# Minibinder variants against a bacterial DUF1905 domain-containing protein

Target sequence: MKYSFISAIDKSENGGIIKIPFNVWEICKKEGDVPVKVKLGESVFVCNLIPEGNGVYSIPVSAETLKSFKVGEEYPITFRVTQSSAKESPYSTSNPIRKIDGIDVVIQPHDGLCGQSCVAMLAGITLEDAINVMHCGEWQATMDKIINALNYFGIDHSEEIIYTNGREGVTLPKCCVILEKMGRYSHYLVYFDGVGYDSNLGRIEHYDITKMKGYMEVYV

Starting binder: GLRPGTYIVTIEAEPDEQSNEVIVVLIVLLLDEKGRVVYKQQSESVFWVEGGKARLLSRRIFN

All structures and binding outcomes here are predictions, with no experimental measurements behind them.

## The first strand and its flanking loops

With G1->K + E14->F, the binder is predicted to bind much more weakly than the starting design, which remains the reference. The original loop residues only graze the target, G1 at target K19 and E14 at target M1. The candidate has no reliable bound structure, and such light contacts do not explain so large a loss.

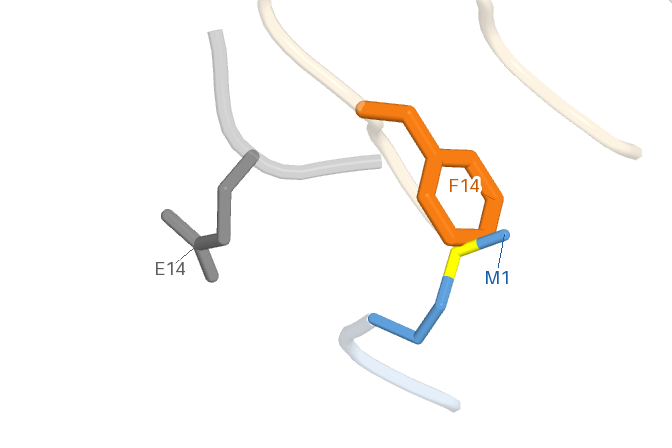
E14->F beside target M1, overlaid on the reference pose, with the old side chain gray, the new one orange and the target blue. These views use one predicted model apiece and draw its polar contacts as dashes; only those that persist from model to model count as bonds in the text.

For Y7->S + A13->P, the predicted effect is positive, and this candidate becomes the reference. Serine in the first strand still rests against target P21, while proline in the following loop brushes target M1 as alanine does. The binder shifts, bringing its I27 against target F22. Its L2 leaves target K19 and P21, and its R3 loses a hydrogen bond to the backbone of target G72. The new seating or a stiffer loop may help, but neither replacement is tested alone.

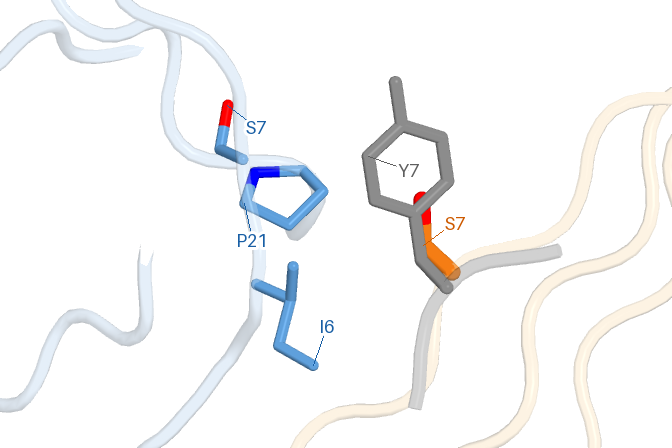
Y7->S with target I6, S7 and P21.

Predicted affinity falls sharply with V9->L + E17->V + E44->M. In the reference, binder V9 lies against target F22, loop residue E17 hydrogen-bonds to the backbone of target M1, and third-strand E44 skims target I27. The candidate cannot be placed with confidence. Leucine may crowd the contact with F22, and valine has no side-chain group for hydrogen bonding.

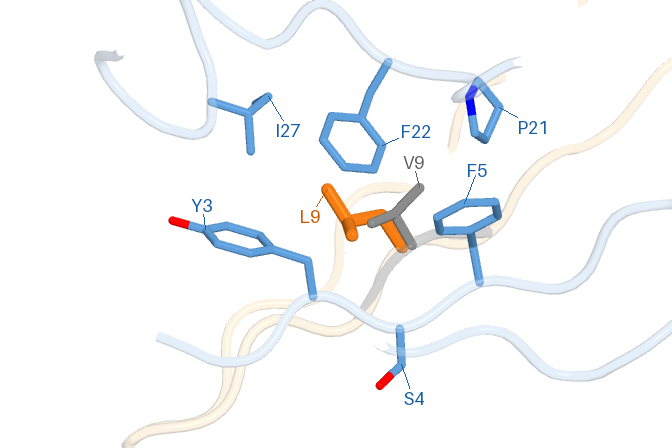
V9->L among target Y3, F5, P21, F22 and I27.

I8->V + I11->V + E14->D leaves predicted binding about the same, so the reference stays. Binder position 8 remains at the fringe of target S4 and F5, and V11 keeps isoleucine's contacts with target M1 and Y3. D14 stays against M1, adding a hydrogen bond to its backbone and a salt bridge to target R80. These polar gains may be offset by the cost of shedding water or by the smaller valines.

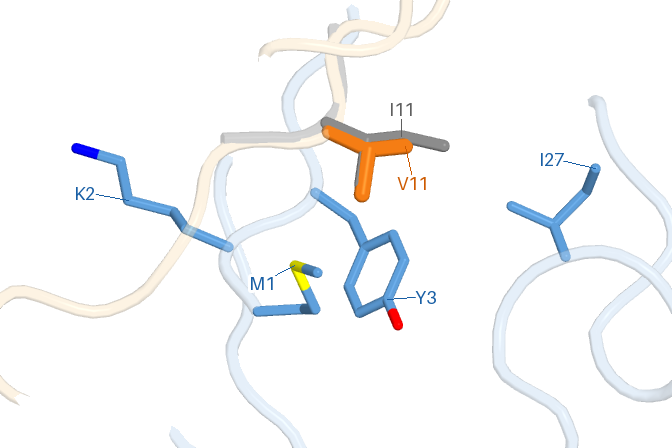
I11->V with target M1, K2, Y3 and I27.

## The strand pairing and the hydrophobic patch beside it

V9->E + I11->T + E44->K is expected to reduce affinity greatly. Binder V9 and I11 present a nonpolar face to target F22, M1 and Y3, with binder E44 at the margin near target I27. No dependable pose emerges, but putting a charge and a hydroxyl on that face is a plausible cause.

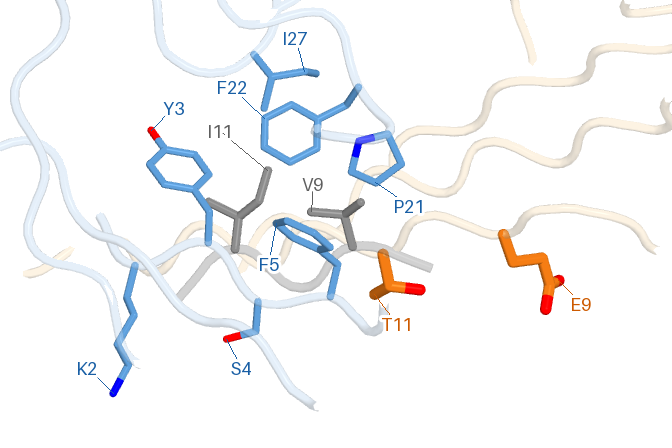
V9->E + I11->T overlaid on the reference pose, near target Y3, F5, P21 and F22.

The candidate V9->I + E12->A + E44->Y has a strongly negative predicted effect. In the reference, binder E12 pairs with target K2 through a backbone hydrogen bond, which alanine could in principle keep. Alanine favors strands less, however, and extra bulk near target F22 or I27 may fit poorly. Without a trustworthy model of the complex, these explanations remain open.

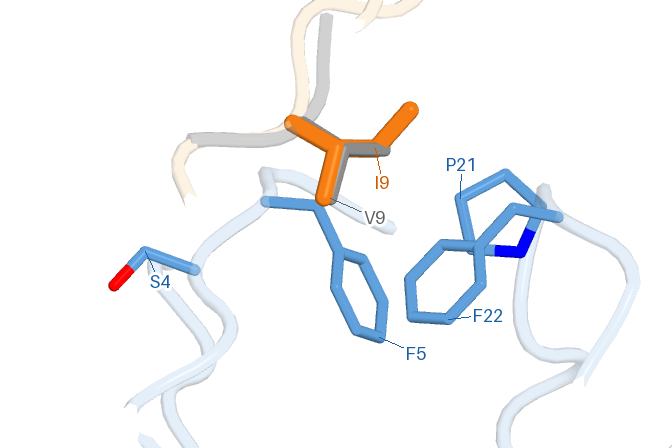
V9->I with target S4, F5, P21 and F22.

I11->W + I27->F is predicted to diminish binding severely. Binder I11 sits against target M1 and Y3, and binder I27, on the second strand, meets target F22. The candidate finds no well-defined placement, perhaps because large rings at these packed positions hold the paired strands apart.

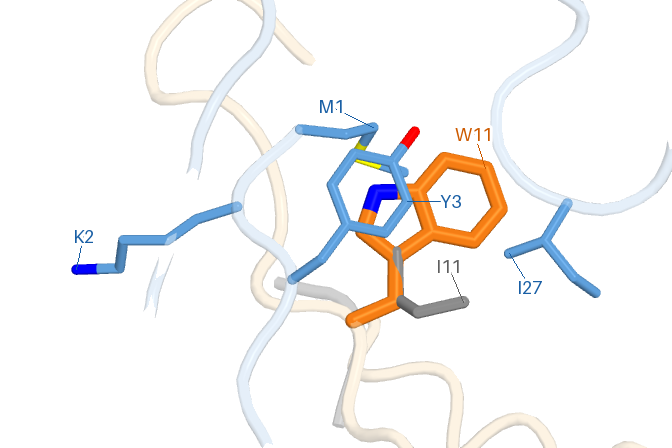
I11->W overlaid on the reference pose, with target M1, K2, Y3 and I27.

With P13->M + E17->F, predicted affinity falls. Both binder positions lie in the loop beside target M1, which P13 touches lightly and E17 holds by a hydrogen bond to its backbone. The new arrangement is uncertain, though losing proline's rigidity or glutamate's hydrogen bond could account for the decline.

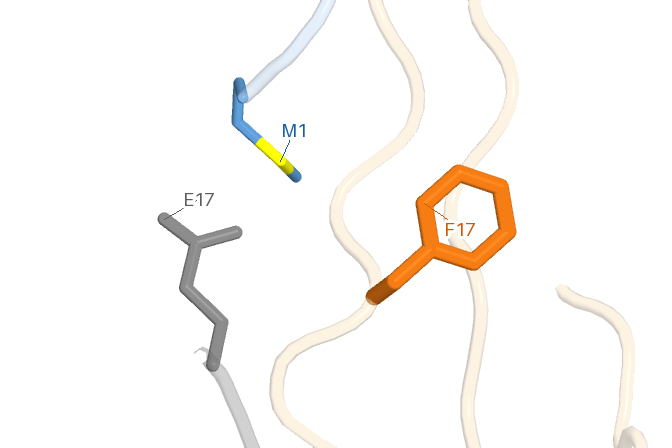
E17->F overlaid on the reference pose, beside target M1.

A binder carrying V9->L + E14->D + E17->N is predicted to bind far more weakly. The replacements alter the contact with target F22 and two loop contacts with target M1, and no convincing complex results. D14 also occurs in the neutral candidate, whereas L9 appears in another large loss. That casts suspicion on leucine, although both leucine candidates also give up E17.

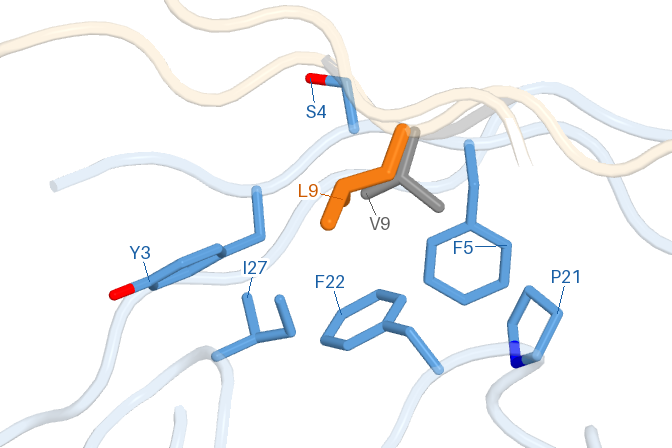
V9->L with target Y3, S4, F5, P21 and F22.

T10->I + E12->Y + S45->A is expected to reduce affinity substantially. Binder T10 and E12 form backbone hydrogen bonds with target S4 and K2, joining the strands edge to edge, while binder S45 has no lasting target contact. Backbone bonds need no particular side chain, and the candidate's pose is unresolved, so the contacts leave this loss unexplained.

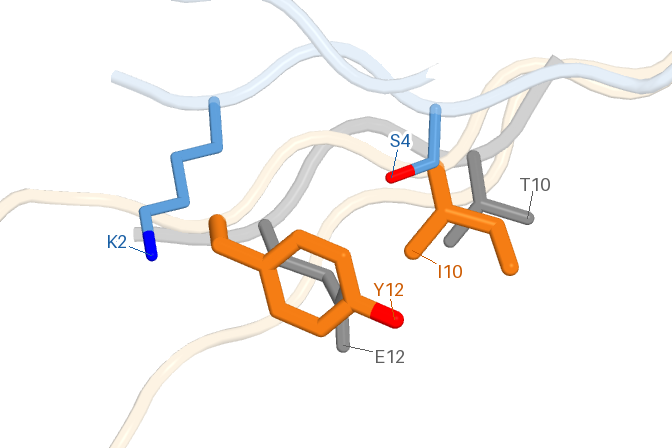
T10->I + E12->Y opposite target K2 and S4.

## Around target P21, F22 and I27

G5->K + S7->Y + E44->F is predicted to boost binding, and all three replacements pass into the new reference. K5 forms a salt bridge with target E74, where glycine has no steady partner. The restored Y7 lies against target P21, and F44 turns a glancing contact with target I27 into nonpolar packing. Binder I27 also gains contact with target P21. Charge pairing and fuller hydrophobic coverage may both contribute.

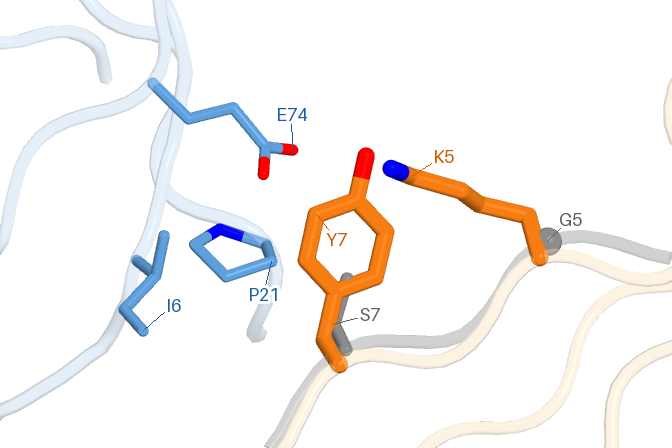
G5->K + S7->Y with target I6, P21 and E74.

The predicted effect of K5->R + Y7->I is negative, leaving the reference unchanged. Arginine keeps the positive charge but not the salt bridge to target E74. Isoleucine still meets target P21, yet binder I27 loses its packing against target P21 and F22. Even chemically related side chains appear able to disturb how the neighboring strand sits.

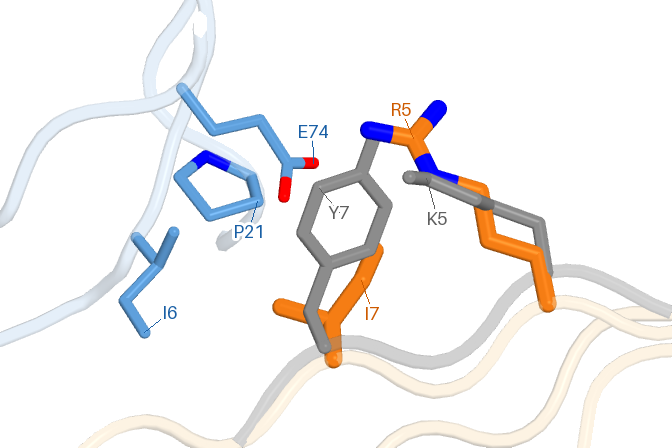
K5->R + Y7->I with target I6, P21 and E74.

Predicted affinity rises with V25->L + F44->E + F62->M, making this candidate the reference. On the binder's second strand, L25 reaches target F22 and I27, where the shorter valine makes no steady contact. Returning position 44 to glutamate gives up its packing against target I27, and fourth-strand M62 only grazes that residue. Leucine's reach is the likeliest source of the gain, although no variant isolates it.

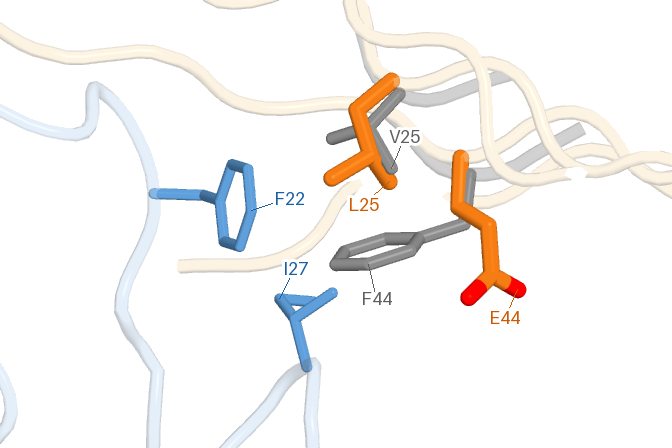
V25->L + F44->E with target F22 and I27.

## Along the target strand at K2 and S4

E12->W + E17->Y is predicted to diminish binding relative to this reference. W12 keeps the backbone bond to target K2, packs against that residue and adds a hydrogen bond to target S4. Y17 loses the hydrogen bond to the backbone of target M1 and retains only a faint contact. That loss may outweigh what tryptophan adds.

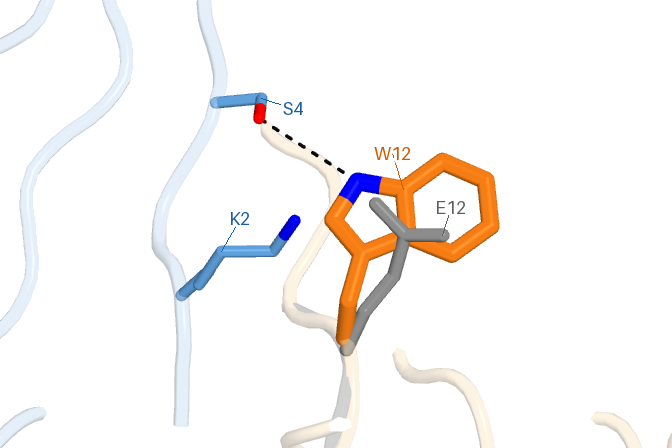
E12->W beside target K2 and S4.

With V9->S + T10->W + Q42->F, predicted affinity falls steeply. S9 still contacts target F22, and W10 keeps the backbone bond to target S4 while lying against target S4 and F5. Binder position 42 remains marginal to target I27, and binder I27 loses contact with target P21. A small polar serine is probably a poor partner for the F22 ring, and tryptophan's bulk may alter the binder's seating.

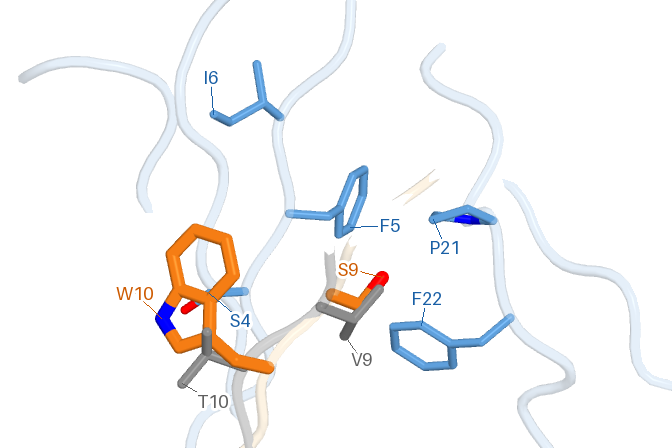
V9->S + T10->W with target S4, F5, I6, P21 and F22.

## The interface as a whole

The best design is the reference established by V25->L + F44->E + F62->M. It differs from the start by G5->K + A13->P + V25->L + F62->M and is predicted to bind much more tightly, with a confidently modelled interface.

Final binder: GLRPKTYIVTIEPEPDEQSNEVIVLLIVLLLDEKGRVVYKQQSESVFWVEGGKARLLSRRIMN

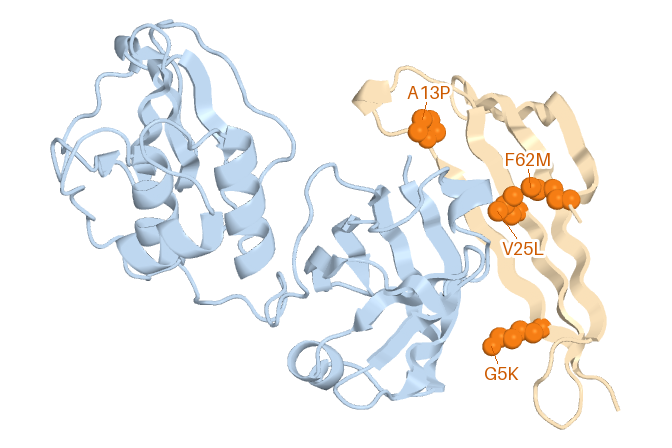
The final complex, with the target pale blue, the binder pale orange and side chains that differ from the start as orange spheres.

The predictions favor a binder whose first strand pairs with target S4 and K2 through the backbones of T10 and E12. Beside that pairing, they favor moderately sized aliphatic side chains: V9 against target F22, isoleucine or perhaps valine at 11 against target M1 and Y3, L25 reaching target F22 and I27, and binder I27 covering target P21 and F22. At the edges, the preferred design has Y7 on target P21, where serine is also tolerated, and E17 hydrogen-bonded to the backbone of target M1. It also keeps P13 and a lysine at 5 that can pair with target E74.

The predictions disfavor polar or larger residues at binder position 9, bulky aromatics at 10 through 12 or 27, and the loss of E17. Each of these appears only alongside other replacements, so the individual penalties are inferred.